Client: The target is a bacterial four-helix bundle copper-binding protein.

Target sequence: MYMPIGNSFRFTAIKKYQSYKINLMNHEELISTLNECANYCNHCADACLEEDHIQMMVTCIRYDRMCAEVCSSLAKLLSINVPSQKLMALVEYCKNLCASCAEECSSHEAQHCQNCAAACKRCVDACSKFLYNH

Starting antibody Fv, numbered sequentially along each chain: VH: QVHLQQSGAELMKPGASVKISCKATGYDLSKFFLEWVKQRPGHGLEWLGEIFQNMRLVHYNEKFKGKATFTTDTSSNTAYMQLSSLTSEDSAVYYCSRFDVAQGKMYWGQGTSVTVSS VL: DIVMTQATPSIPVTPGESVSISCRSNKSLDDIFGHTLVYWFLQRPGQSPRLLIFRVSNRASGVPDRFSGSGSGTAFTLRISRVEAADVGIYFCLQRQVLPKTFGAGTKLELK

In silico complex, binder last:
Amino acid sequence: MYMPIGNSFRFTAIKKYQSYKINLMNHEELISTLNECANYCNHCADACLEEDHIQMMVTCIRYDRMCAEVCSSLAKLLSINVPSQKLMALVEYCKNLCASCAEECSSHEAQHCQNCAAACKRCVDACSKFLYNH
Amino acid sequence: QVHLQQSGAELMKPGASVKISCKATGYDLSKFFLEWVKQRPGHGLEWLGEIFQNMRLVHYNEKFKGKATFTTDTSSNTAYMQLSSLTSEDSAVYYCSRFDVAQGKMYWGQGTSVTVSS
Amino acid sequence: DIVMTQATPSIPVTPGESVSISCRSNKSLDDIFGHTLVYWFLQRPGQSPRLLIFRVSNRASGVPDRFSGSGSGTAFTLRISRVEAADVGIYFCLQRQVLPKTFGAGTKLELK
Repeated sequence: MYMPIGNSFRFTAIKKYQSYKINLMNHEELISTLNECANYCNHCADACLEEDHIQMMVTCIRYDRMCAEVCSSLAKLLSINVPSQKLMALVEYCKNLCASCAEECSSHEAQHCQNCAAACKRCVDACSKFLYNH
Repeated sequence: QVHLQQSGAELMKPGASVKISCKATGYDLSKFFLEWVKQRPGHGLEWLGEIFQNMRLVHYNEKFKGKATFTTDTSSNTAYMQLSSLTSEDSAVYYCSRFDVAQGKMYWGQGTSVTVSS
Repeated sequence: DIVMTQATPSIPVTPGESVSISCRSNKSLDDIFGHTLVYWFLQRPGQSPRLLIFRVSNRASGVPDRFSGSGSGTAFTLRISRVEAADVGIYFCLQRQVLPKTFGAGTKLELK
């Protein structure tokens, strides 16, 4: 179908293209936040192994490892051409997991735990925004 | 050695704004979550929210969103909470706190009394 | 929001007695690893709250072993054996499992 048939078709095509670009930009922001969160969680889990009272860090390590895997996996899935609706349940799970990880990590004095908690809370915010917009 | 020193008591009129300070010593405030808590007689304790300056993260309890605003001044190692459009319901003692469960400690400021007179 | 209920507003005690203070949530606070972020505080008149118990059952630094915590799901208990005069004050529970973080209304421990 050729574009100059009427102004109605041009408006429709322009709106659809603009909607596509807005959605792609939203995915890029969430993807970046998820990858950052995965990196902070992986670092925190590794750094916890050097703490003097490692038994107190066990729950933090477990959340960190799980959160890193889910965040990384979700970022990869958002990077391919999959309809957003198909990922809503995984985004919701990721949000809840990051919230739990953040509360656990923020309770520890170690700087790597504090930084991880902040990255996870930023990830919760990004997931919430994605869920609200889709 | 960690210490949180809050500003003094405030007597305010309805509709005004007040800014409460919480000066940290013994650690770099910007590297840890700092929480704000409200205590009214007969209403117990309410969590207002938290700030983590190094990653520019601020979370408010939705109940107090728009009422309370958290900021920090890194050069003075001081956190601030501003309360806007004061009403009698804002009359309370306000605490800043830093949570460190791994050390088995939670650090509290001494509290700042805000009284809003009719 | 999670509601933390301390049904008993005041408990009169005699020094040397043992006492239990209850806190209930309106929803289960279990997490996926079986950890629960429930905390207990003591506030004496004119003082800031003092952490007693973190994560249900762990004593905070400098807290005597006559203080203990227990519970899971929706029901949590602070137990004080051999109560002393210095133990008087208001005891609060706190949950940090779900935002917003919420406190119980408090239970006052007072001498008979």

Consultant: Every structure and binding effect here is a computed estimate, presumably reasonable but not measured.

Client: What does heavy R56Y do? The arginine only grazes target Arg122.

Consultant: Predicted affinity holds steady. Tyrosine also just brushes Arg122, so this position probably contributes little. The starting design stays the running best.

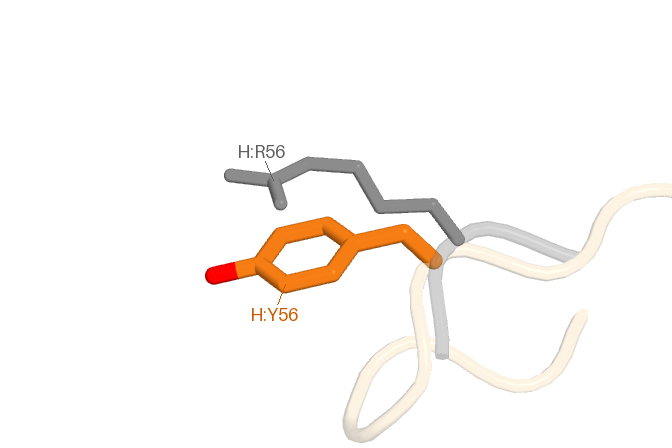
Heavy R56Y, with the old side chain gray and the new one orange; target residues, blue in these close-ups, are too distant to appear. Each close-up shows one of several predicted models, with close polar atoms joined by dashes; only those that persist from model to model count as bonds in the text.

Client: And heavy K31R? This CDR-H1 lysine rests against target Gln111 and hydrogen-bonds to it through the backbone.

Consultant: It is predicted to be harmless. Arginine keeps both contacts and adds a hydrogen bond to Gln111, without evident benefit, so lysine stays.

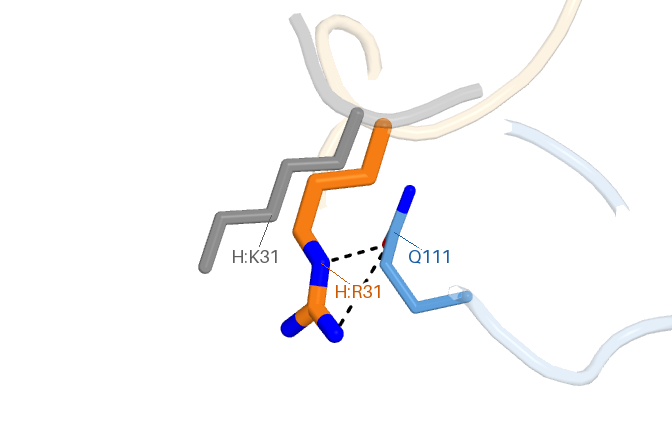
Heavy K31R beside target Gln111.

Client: What about heavy F33N + light D31E? Phe33 lies against target Ser106, Ala117, Ala118 and Lys121, with a backbone hydrogen bond to Gln114. Light Asp31 hydrogen-bonds to target Tyr63.

Consultant: This variant is far inferior by the score, with no reliable placement on the target. A small polar asparagine plausibly cannot cover the alanines as a ring does, though the longer light-chain acid may share the blame.

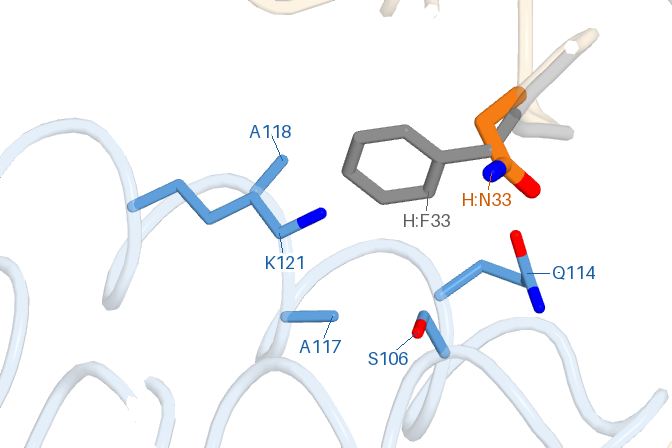
Heavy F33N laid onto the earlier pose, with target Ser106, Gln114, Ala117, Ala118 and Lys121.

Client: Heavy Phe52, in CDR-H2, contacts target Gln114 and Ala118. How does F52H fare?

Consultant: Predicted affinity falls sharply, and the binding position becomes uncertain. Histidine keeps a ring but is smaller and more polar, which suggests that this patch needs a hydrophobic face.

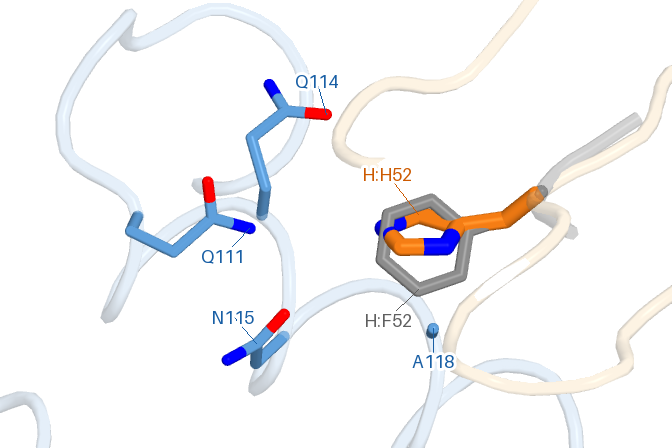
Heavy F52H near target Gln111, Gln114, Asn115 and Ala118.

Client: Suppose it is heavy F52H + A102G, also changing the alanine that touches target His108?

Consultant: The pair comes out far behind in the prediction, without a trustworthy pose. F52H does that alone, so glycine's own effect is unknown.

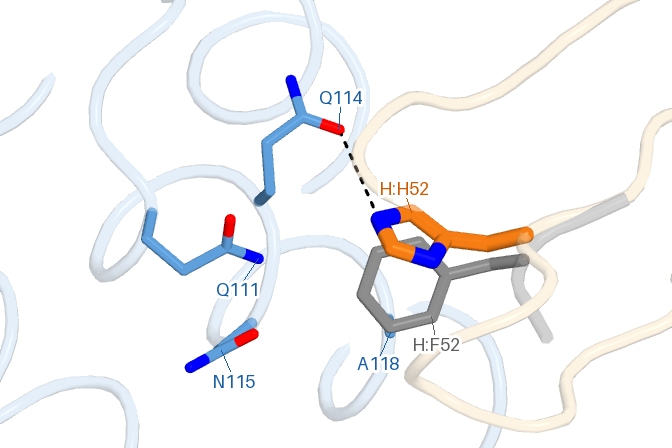
Heavy F52H in this paired variant, near target Gln111, Gln114, Asn115 and Ala118.

Client: How about heavy L57D? The leucine sits against target Ala118 and Lys121.

Consultant: That is expected to be a weaker binder. Aspartate forms a salt bridge with target Arg122 but gives up both leucine contacts, and heavy Met55 loses touch with target Ala119. The charge pair apparently cannot repay the lost nonpolar packing.

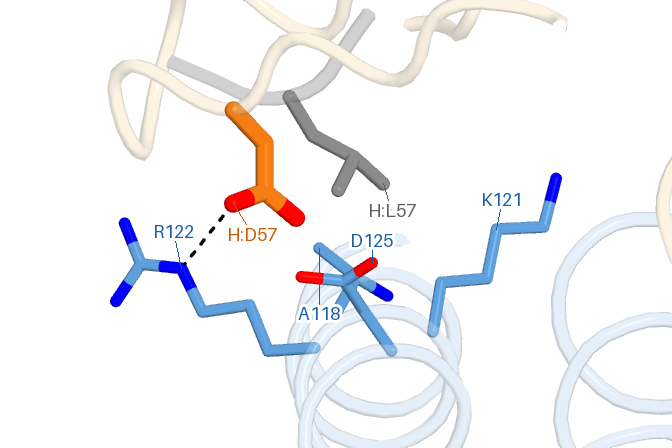
Heavy L57D with target Ala118, Lys121, Arg122 and Asp125.

Client: What happens with light I32T + R55A? Ile32 touches target Met66, and Arg55 forms a salt bridge with target Glu104.

Consultant: Together they are predicted to be very harmful, leaving no dependable pose. Threonine offers less hydrophobic surface and alanine removes a charge partner; either loss could be responsible.

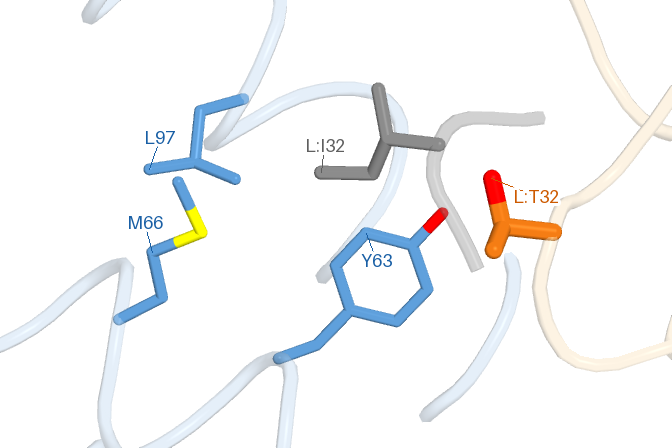
Light I32T laid onto the earlier pose, with target Tyr63, Met66 and Leu97.

Client: And heavy F33V + V101T? Phe33 covers the patch around target Ala117 and Ala118, while Val101 meets target Ser107 through packing and a backbone-to-backbone hydrogen bond.

Consultant: The variant is expected to be a much weaker binder, and its placement is unreliable. Valine is hydrophobic but short, so position 33 may need the ring's size, although threonine's part cannot be separated out.

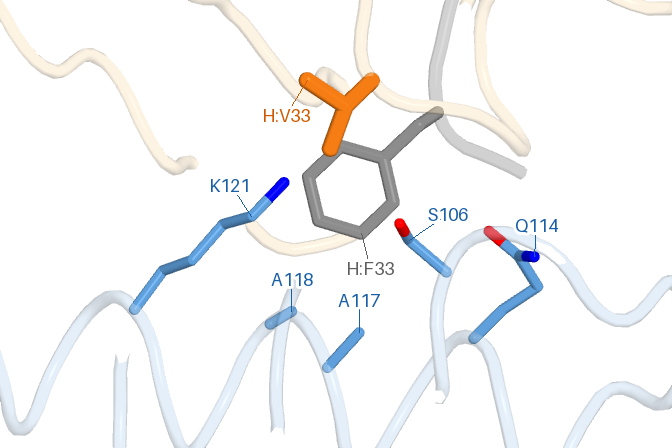
Heavy F33V with target Ser106, Gln114, Ala117, Ala118 and Lys121.

Client: What of heavy F52H + light H35R? Besides the ring on target Gln114 and Ala118, this changes a histidine that touches and hydrogen-bonds to target Thr59.

Consultant: By the score it is far inferior, again lacking a credible pose. Since F52H suffices for that, we learn little about the arginine.

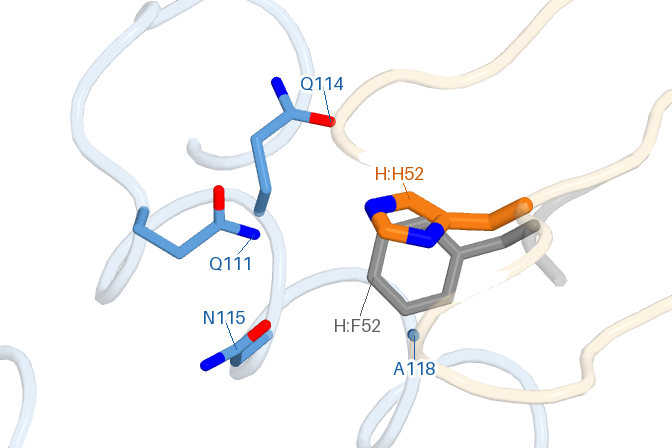
Heavy F52H, from the variant with light H35R, near target Gln111, Gln114, Asn115 and Ala118.

Client: How does heavy Q103E + light R96I do? Heavy Gln103 leans on target Glu109, and light Arg96 forms a salt bridge with target Glu103.

Consultant: Predicted affinity falls steeply, and no pose is convincing. One edit puts acid beside acid and the other removes a positive partner. Both plausibly suit this acidic stretch poorly.

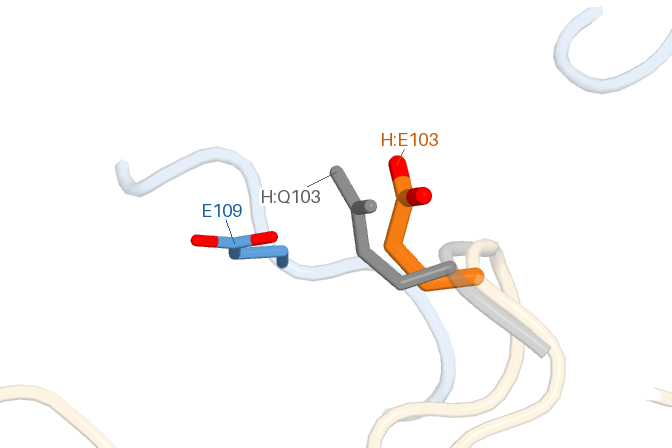
Heavy Q103E laid onto the earlier pose, beside target Glu109.

Client: What about heavy F99E, in CDR-H3? The phenylalanine rests on target Ser107.

Consultant: It comes out ahead in the prediction and becomes the running best. Glutamate still touches Ser107. Elsewhere, heavy Arg98 gains a salt bridge with target Glu109, light Arg96 hydrogen-bonds to the backbone of target Glu103, and light Phe33 reaches target Thr59, though heavy Met55 loses its backbone hydrogen bond to target Arg122. The benefit may be indirect, through the loops settling differently.

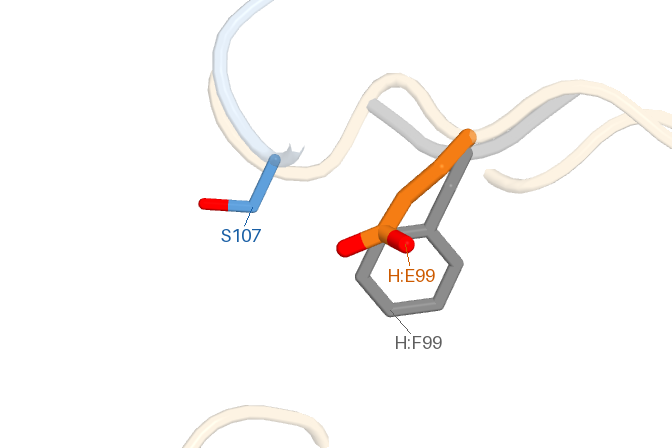
Heavy F99E beside target Ser107.

Client: On that design, what does heavy V101G + light H35R do? Val101 packs and backbone-bonds with target Ser107; His35 now hydrogen-bonds to target Thr59 and Glu104.

Consultant: The pair is predicted to be helpful, and both edits join the running best. Glycine loses the packing but keeps the backbone bond. Arginine lies against target Thr59, Tyr63 and Glu104, forming a salt bridge with the last. That charge pairing is a plausible cause, though the edits come together.

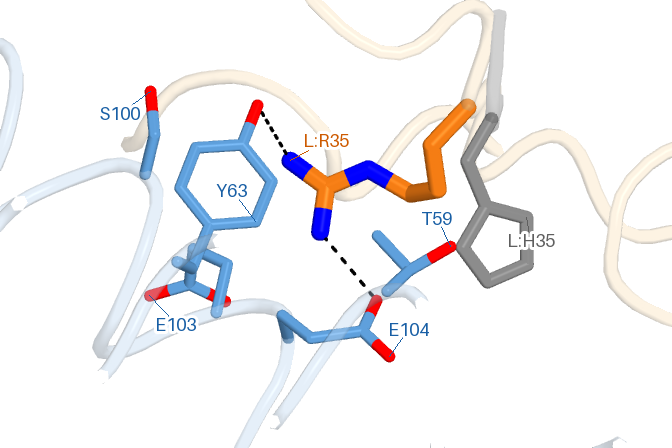
Light H35R with target Thr59, Tyr63, Ser100, Glu103 and Glu104.

Client: And heavy G101I, where glycine offers only that backbone bond to target Ser107?

Consultant: The variant is about level by the score, so glycine stays. Isoleucine keeps the bond and restores packing on Ser107, suggesting that side-chain bulk matters little here.

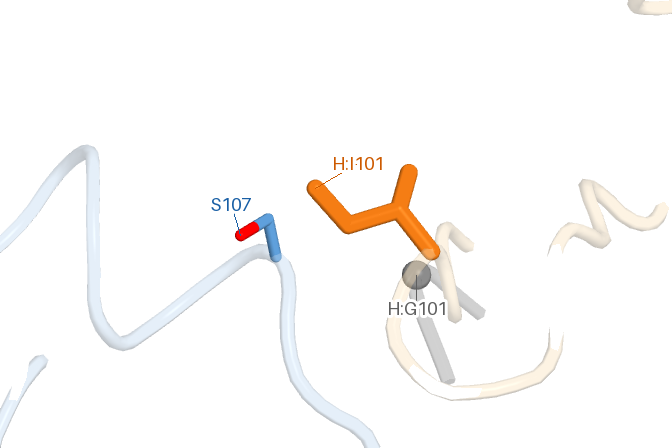
Heavy G101I beside target Ser107.

Client: What about heavy D100L + light I32F? Asp100 sits against the like-charged target Glu109, and Ile32 now touches target Tyr63 and Met66.

Consultant: Predicted affinity rises, making this the running best. Leucine packs against target Ser107 and Glu109 without the repulsion. Phenylalanine spreads across target Tyr63, Met66, Tyr93, Leu97 and Ser100, with a backbone hydrogen bond to Tyr63. Charge relief and fuller hydrophobic coverage could each contribute.

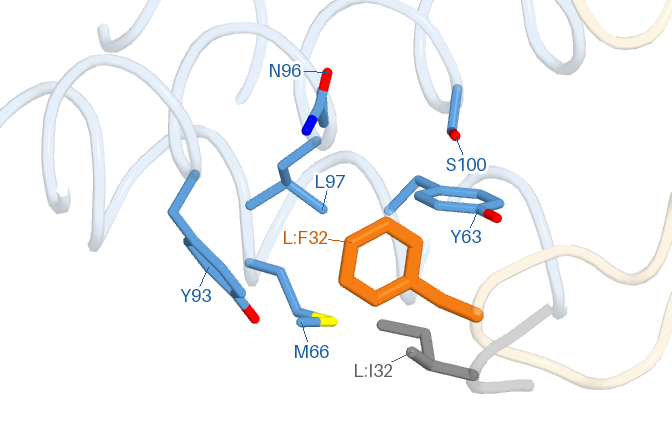
Light I32F with target Tyr63, Met66, Tyr93, Asn96, Leu97 and Ser100.

Client: And heavy V58I + light D30Q? Neither original residue consistently touches the target.

Consultant: The prediction is essentially unchanged, and neither edit is kept. The new residues make no lasting contact either. Light Asp31 gains a hydrogen bond to target Ser100 while heavy Phe33 loses its bond to target Gln114, among other shifts that may cancel out.

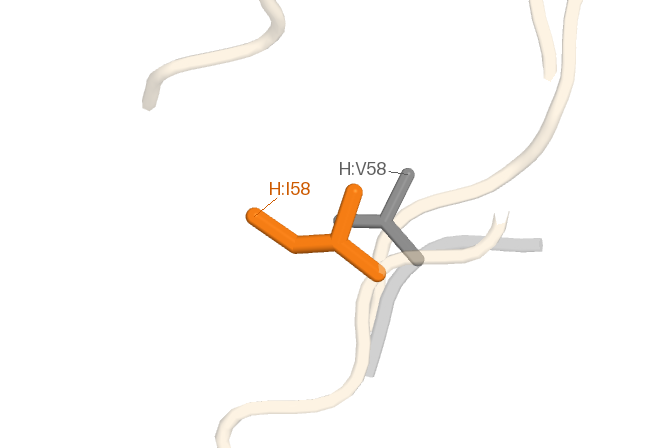
Heavy V58I, with no target residue close enough to draw.

Client: Which design is best overall, and what does this target want?

Consultant: The best carries heavy F99E + D100L + V101G and light I32F + H35R. It is expected to be a much stronger binder than the start, with a confidently modelled interface.

Its sequence: VH: QVHLQQSGAELMKPGASVKISCKATGYDLSKFFLEWVKQRPGHGLEWLGEIFQNMRLVHYNEKFKGKATFTTDTSSNTAYMQLSSLTSEDSAVYYCSRELGAQGKMYWGQGTSVTVSS VL: DIVMTQATPSIPVTPGESVSISCRSNKSLDDFFGRTLVYWFLQRPGQSPRLLIFRVSNRASGVPDRFSGSGSGTAFTLRISRVEAADVGIYFCLQRQVLPKTFGAGTKLELK

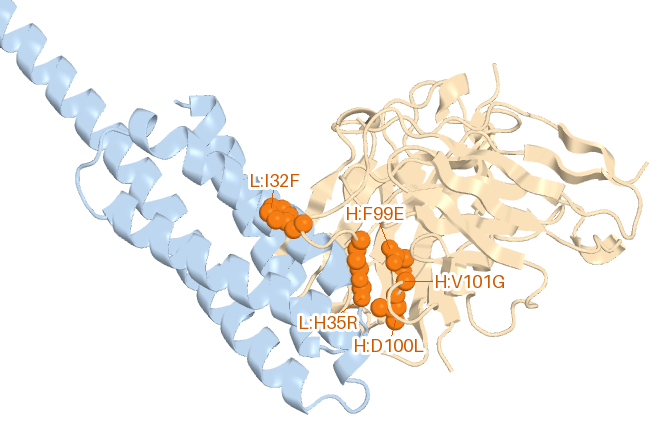
The final complex, with the target pale blue, the binder pale orange and changed side chains as orange spheres.

Consultant: The predictions favor hydrophobic cover at two patches. Heavy Phe33, Phe52, Met55 and Leu57 surround target Ala118, with the clearest evidence for Phe52 and Leu57. Light Phe32 and Phe33 cover target Tyr63 and Met66.

They also favor complementary charges: light Arg35 and Arg96 for target Glu104 and Glu103, heavy Arg98 and Lys105 for target Glu109, and heavy Glu50 for target Lys121. In CDR-H3, they favor glutamate over phenylalanine at 99, probably a neutral residue at 100, and a backbone hydrogen bond to target Ser107, which heavy Ala102 supplies in the final model. Heavy 31, 56 and 101 tolerate some variation.

They argue against smaller or more polar residues around target Ala118, even when a salt bridge results, and, more tentatively, against acids directly facing target Glu109 or removing the partners of the target's glutamates.